User: The target is a DNA-binding protein from the TACK group: MEMTSTSMPAIKSRPITIVEEIPISKTLKFWEGLKEGKIYATKCNKCGRLYFPPSSDCPDCLHSDMQWVELSNEAEIETFTYVVVRPTTFAEYKPYTVAIGKLKEGVKVLAWLTGFKLSQIKVGMRVKLVAKVSQEGNPTYEFVPP

The starting minibinder is: GRTLDARLIHYNARVEELERIIEAVAEDLAEMGFSEAARRAFRARARAYLDEVRRRELEGRPGRFTFRVTIEDPQ

Here is the predicted structure of the unmutated complex.
Amino acid sequence: MEMTSTSMPAIKSRPITIVEEIPISKTLKFWEGLKEGKIYATKCNKCGRLYFPPSSDCPDCLHSDMQWVELSNEAEIETFTYVVVRPTTFAEYKPYTVAIGKLKEGVKVLAWLTGFKLSQIKVGMRVKLVAKVSQEGNPTYEFVPP
Amino acid sequence: GRTLDARLIHYNARVEELERIIEAVAEDLAEMGFSEAARRAFRARARAYLDEVRRRELEGRPGRFTFRVTIEDPQ
Repeated sequence: MEMTSTSMPAIKSRPITIVEEIPISKTLKFWEGLKEGKIYATKCNKCGRLYFPPSSDCPDCLHSDMQWVELSNEAEIETFTYVVVRPTTFAEYKPYTVAIGKLKEGVKVLAWLTGFKLSQIKVGMRVKLVAKVSQEGNPTYEFVPP
Repeated sequence: GRTLDARLIHYNARVEELERIIEAVAEDLAEMGFSEAARRAFRARARAYLDEVRRRELEGRPGRFTFRVTIEDPQ
């Protein structure tokens, strides 16, 4: 369905959307990877830098000689934000947490952080980055307990 | 009319990351049916907050920040 959109596809999470706009023609590997439970980045074949979200070009080397690299699933939380948005007519919205996690490859990922109580969440804690299907049925990725 | 009550509590977040989160919240307000005027008010309040976070970041005082806003949407 999203493959037929005239706009770039987006990865959505729960009722509050973190949108990563990645061009369809250059993101097929990434999207297919999520459906297989894999999270891909791109690596510049010249300088060796990793980019997430995946980039079709190396902004430092100014060329497109990139390879796809599957990211590890081990991350350490560097930041998190606890979000409450409550319209008075929609008391059903639950608070949620988004976080920046650093993977052992050095790349940083912004994603939902689920499966923890707020009191359990600390900067520096270890989490697992996993591909998931959102409530809306779309592939996405989240930080969860190891 | 509806009332929007939003609270964001940040731990170590950088300004660029907060900007992304705030824009995502603003887009979700549209999906919840809040008017363009309400979303504009949210962004204006958030801009003032981001300026304060940026000031503290430049002074080397990272930490826990709280953004709270209540917006009345006459629709």

Where do they meet?

Reply: The binder's first strand pairs with the target's backbone from F80 to T88. Its first helix covers a largely hydrophobic target surface including V85, Y93, V98, I100 and L110. All structures and binding effects here are computed, not measured, and may be mistaken.

User: In the first trial, does L8→D make a stronger binder?

Reply: No, it is predicted to be weaker. L8, on the binder's strand, rests against target T81 and V83, while the aspartate variant cannot be placed reliably. Burying a charge there is probably costly. The starting design remains the template, meaning the best design so far.

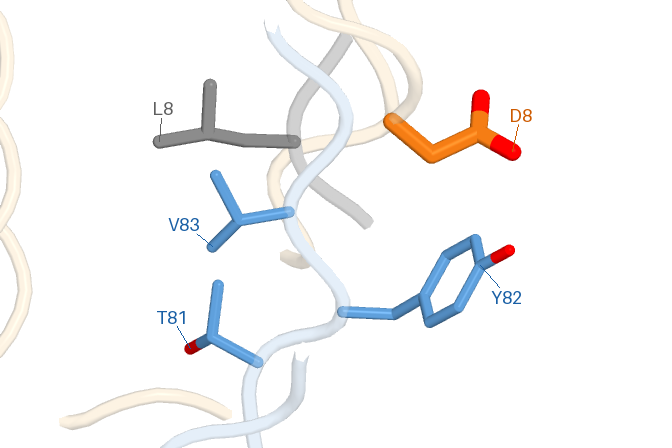
L8→D overlaid on the earlier pose near target T81, Y82 and V83, with the old side chain gray, the new orange and target residues blue. Each close-up shows one of several predicted models, with close polar atoms joined by dashes; the text follows the consensus of the predictions, so the two can differ.

User: Does the N12→L variant lose affinity?

Reply: Yes, the predicted loss is large. Binder N12, in the loop after the strand, lies against target T79; with leucine, no dependable pose emerges. The loop may need asparagine's polarity or its ease in forming turns.

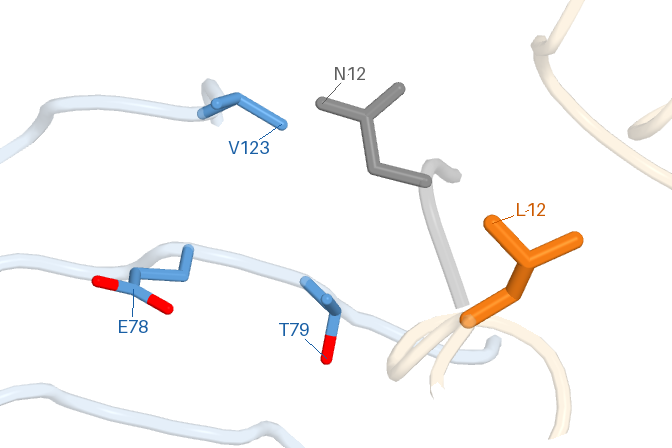
N12→L overlaid on the earlier pose near target E78, T79 and V123.

User: Which binds more tightly, R7→E or the template?

Reply: The variant, by prediction, and it becomes the template. Either residue pairs with target V84 through the backbone. Elsewhere, binder Y11, N12 and M32 gain contacts with target T79, V123 and Y93 respectively, while some around target P87 to T89 disappear. The charge reversal may help by resettling the interface.

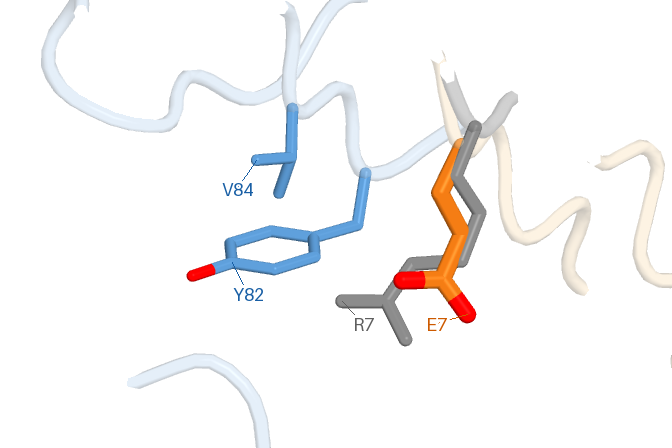
R7→E beside target Y82 and V84.

User: Is combining L8→I, E17→D and E31→Q harmful or helpful?

Reply: Neither, apparently: predicted binding is similar, so the template stays. Isoleucine keeps target V83 but loses T81. On the helix, D17 still meets target T79 and I100 without E17's closeness to the acidic target E78, while Q31 gives up a salt bridge to target K12. These effects may cancel.

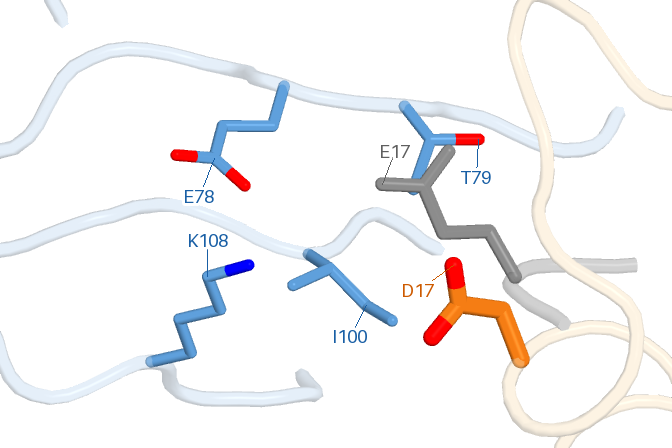
E17→D beside target E78, T79, I100 and K108.

User: Does A13→E push affinity up or down?

Reply: Down, in the prediction. The loop alanine only grazes target T79, whereas glutamate leans on it and hydrogen-bonds to target T81. Binder M32, however, loses its backbone bond to target Y93. The new contacts may not repay the cost of partly burying a charge.

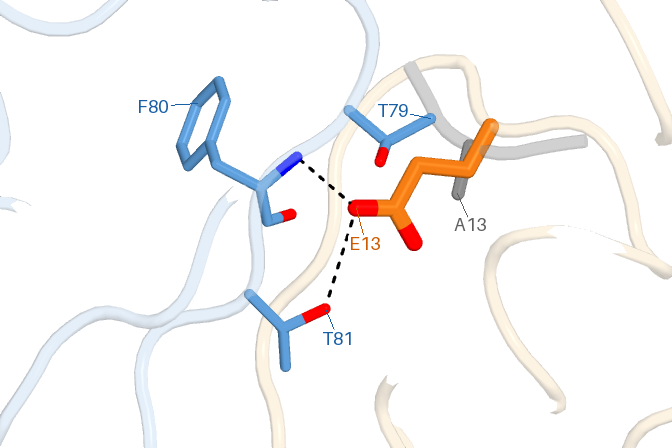
A13→E beside target T79, F80 and T81.

User: Say we introduce L8→Y. Gain, loss or no real change?

Reply: A predicted loss. Tyrosine keeps leucine's contacts with target T81 and V83, but binder V25 and L29 come off target V83 and V85, and M32's bond to target Y93 goes. The bulky ring plausibly props the helix away.

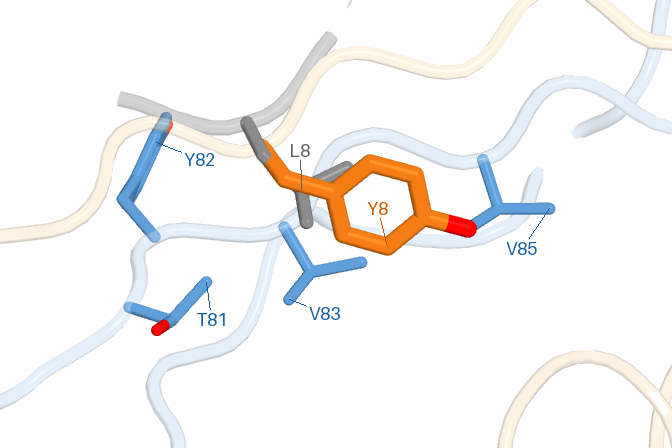
L8→Y beside target T81, Y82, V83 and V85.

User: Is a variant with T3→V, Y11→M and M32→V a stronger binder?

Reply: No, it is modelled as weaker. V3 loosens the contact with target T88. M11 keeps target F80 but loses a backbone bond to T79, and the short V32 no longer reaches target V85 and Y93. This trial cannot separate their effects.

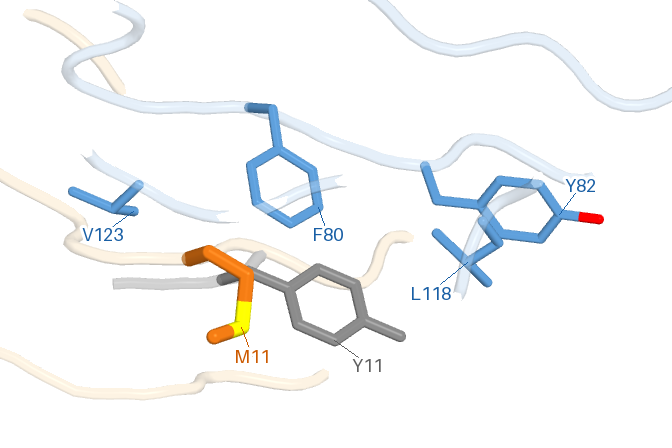
Y11→M beside target F80, Y82, L118 and V123.

User: Does I9→L cost affinity?

Reply: Yes, a great deal, by prediction. Binder I9 both pairs with the backbone of target Y82 and nestles against that residue; the leucine variant has no trustworthy placement. Isoleucine's beta-branching favors strands, so shape probably matters here beyond hydrophobicity.

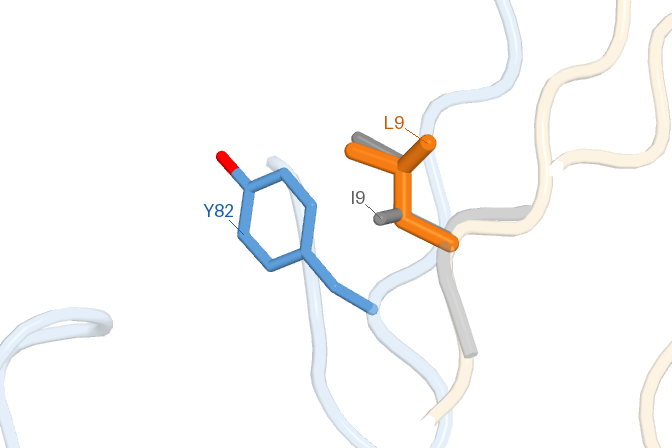
I9→L beside target Y82.

User: Compare the template with a variant carrying L8→K, H10→L and F34→I. Which binds more tightly?

Reply: The template, by a wide computed margin. Its L8 covers target T81 and V83, its H10 hydrogen-bonds to that same threonine, and its loop residue F34 meets target V85. The variant's pose is too uncertain to show what survives, and no single mutation can be blamed.

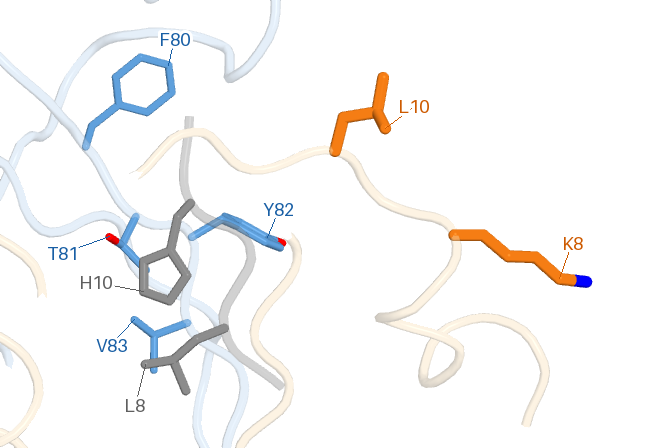
H10→L and L8→K overlaid on the earlier pose near target F80, T81, Y82 and V83.

User: Is E17→D alone harmful or helpful?

Reply: Helpful, the prediction suggests, and it joins the template. Aspartate keeps the packing against target T79 and I100 and adds a salt bridge to target K108, although target E78 remains close. The shorter side chain seems to position its charge better. Its earlier companions, L8→I and E31→Q, may have masked the benefit.

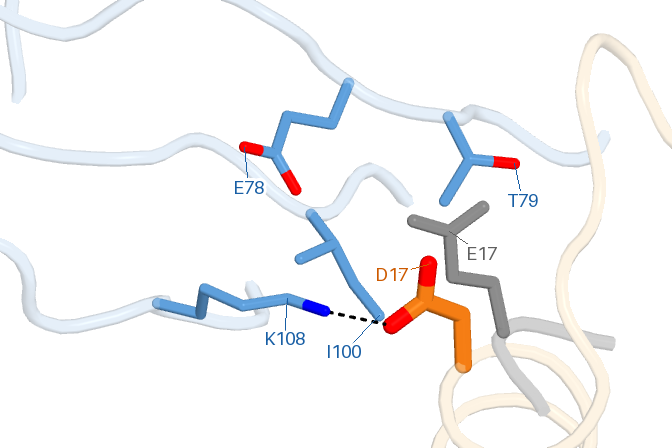
E17→D beside target E78, T79, I100 and K108.

User: Do D5→E, A13→L and E16→D together move affinity up or down?

Reply: Up, as modelled, and all three enter the template. The contacts do not explain why. Binder position 5 still pairs with and lies against target R86, position 13 still only brushes target T79, and position 16, on the helix, still has no lasting partner.

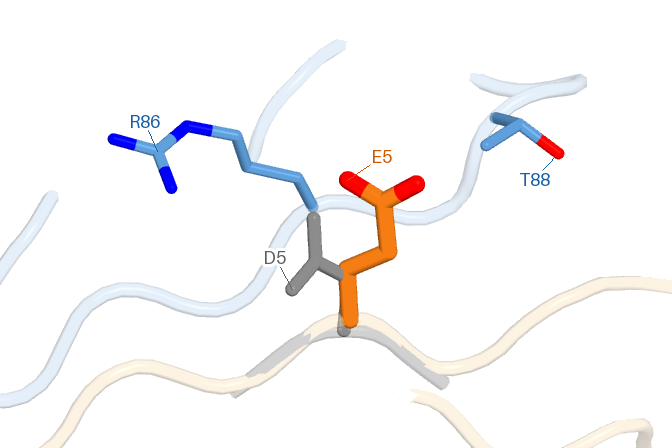
D5→E near target R86 and T88, with the old binder overlaid on the new pose.

User: Suppose we add N12→H, R20→S and E31→I. Gain, loss or no real change?

Reply: A loss is predicted. H12 preserves asparagine's contacts, and I31 gains packing against target I11 and P15. But S20 loses arginine's hydrogen bond to the target K108 backbone and most of its contact with target L110. That is a plausible cause, though not an isolated one.

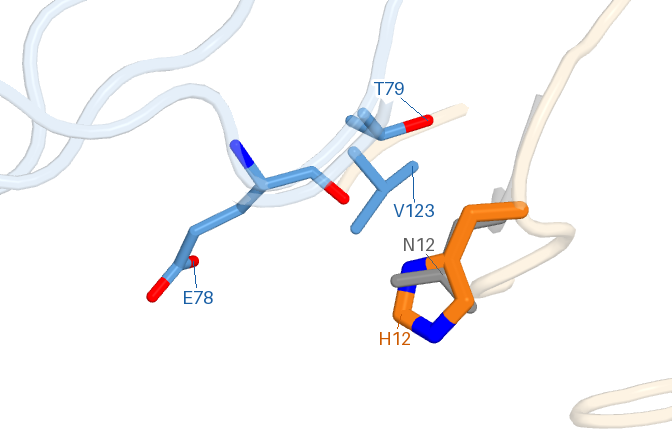
N12→H beside target E78, T79 and V123.

User: Do E5→Q, D17→V and E27→S make a stronger binder?

Reply: No, a far weaker one is predicted. Q5 keeps only its backbone pairing with target R86, V17 cannot form the salt bridge to target K108, and S27 leaves target T17. The pose shifts and backbone bonds to target T79 break, so the damage may have several sources.

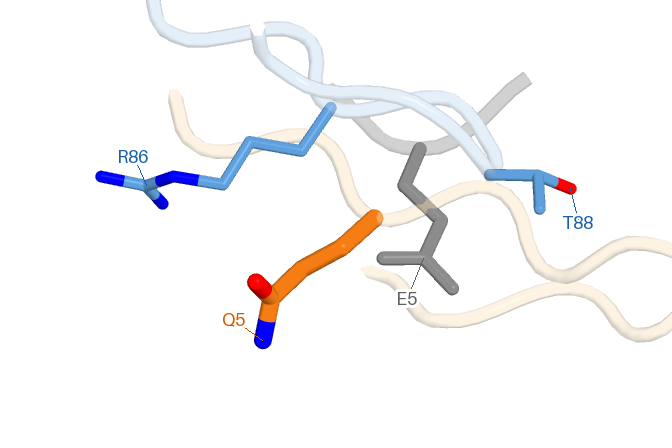
E5→Q beside target R86 and T88.

User: Does the E27→Y variant lose affinity?

Reply: Yes, it is expected to. E27, on the binder's helix, sits against target T17, whereas tyrosine finds no stable partner and the pose moves. The ring may fit this edge of the site poorly.

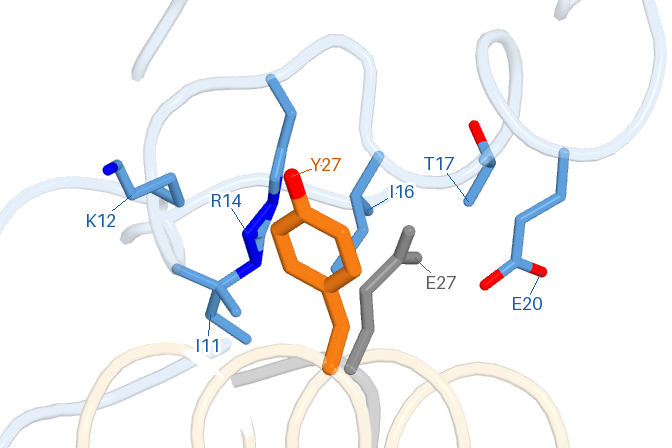
E27→Y near target I11, K12, R14, I16, T17 and E20.

User: Which binds more tightly, R45→A or the template?

Reply: Neither; they are predicted to be equivalent, and the template stays. Position 45, on the binder's second helix, makes no persistent target contact with either side chain, which probably explains the tolerance.

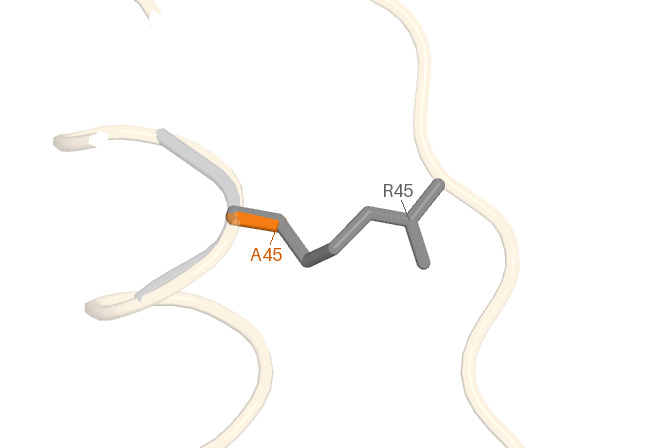
R45→A, with no target residue close enough to draw.

User: Is M32→E harmful or helpful?

Reply: Very harmful, according to the prediction. At the end of the binder's first helix, methionine lies against target V85 and Y93 and makes a backbone hydrogen bond to the latter. Glutamate loses all of this and the pose shifts, presumably because a carboxylate suits this hydrophobic patch badly.

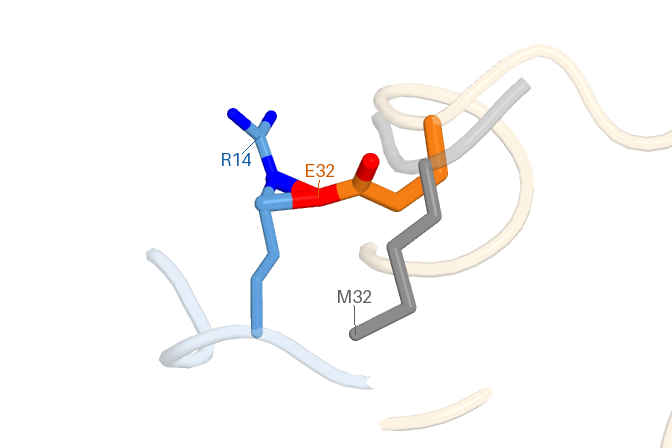
M32→E near target R14, with the old binder overlaid on the new pose.

User: Would E5→N, A6→L and R20→H push affinity up or down?

Reply: Down, as computed. N5 retains the contacts with target R86, and L6, like alanine, only skims the target. H20 loses the bond to the target K108 backbone and scarcely reaches target L110. This again points to the arginine, though it is never changed alone.

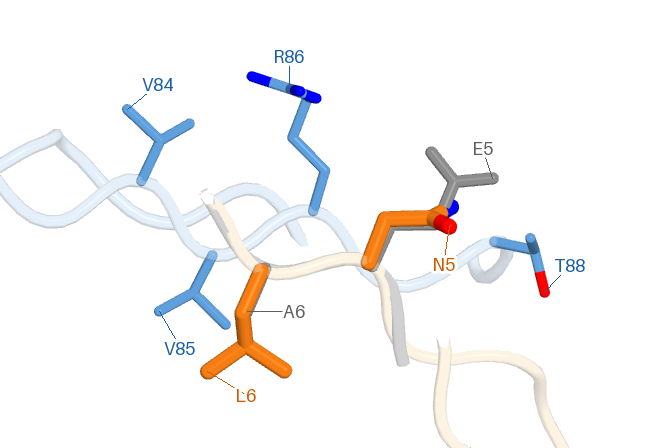
E5→N and A6→L beside target V84, V85, R86 and T88.

User: Which design is best overall?

Reply: The one carrying D5→E, R7→E, A13→L, E16→D and E17→D, predicted to bind far better than the start: GRTLEAELIHYNLRVDDLERIIEAVAEDLAEMGFSEAARRAFRARARAYLDEVRRRELEGRPGRFTFRVTIEDPQ

Its interface is modelled with confidence and includes salt bridges from binder E7 to target R86 and from binder D28 to target R14.

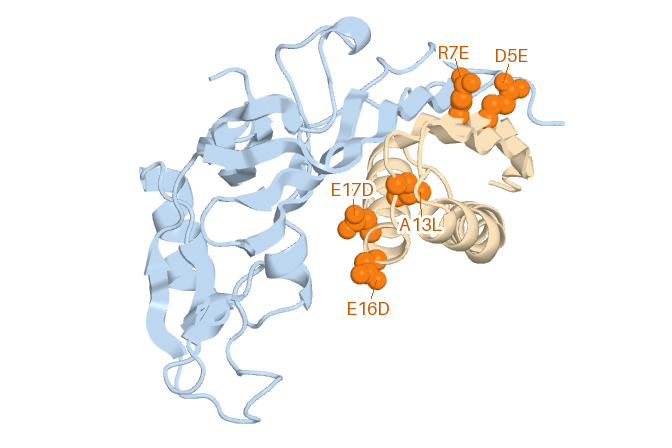
The final complex, with the target pale blue, the binder pale orange and side chains that differ from the start as orange spheres.

User: What does this target want from a binder?

Reply: The predictions favor a strand paired with target F80, Y82, V84 and R86. On the binder, they favor a medium-sized aliphatic residue at 8, isoleucine at 9 and asparagine at 12, with H10 and Y11 meeting target T81 and F80.

Along the binder's helix, they favor methionine at 32 against target V85 and Y93, supported by the hydrophobic I21, V25 and L29. Around that core, the preferred binder residues are glutamate at 7 and 27, aspartate at 17 facing target K108, and probably arginine at 20.

They argue against charge at binder positions 8 and 32, tyrosine at 8 or 27, leucine at 9 or 12, and glutamate at 13.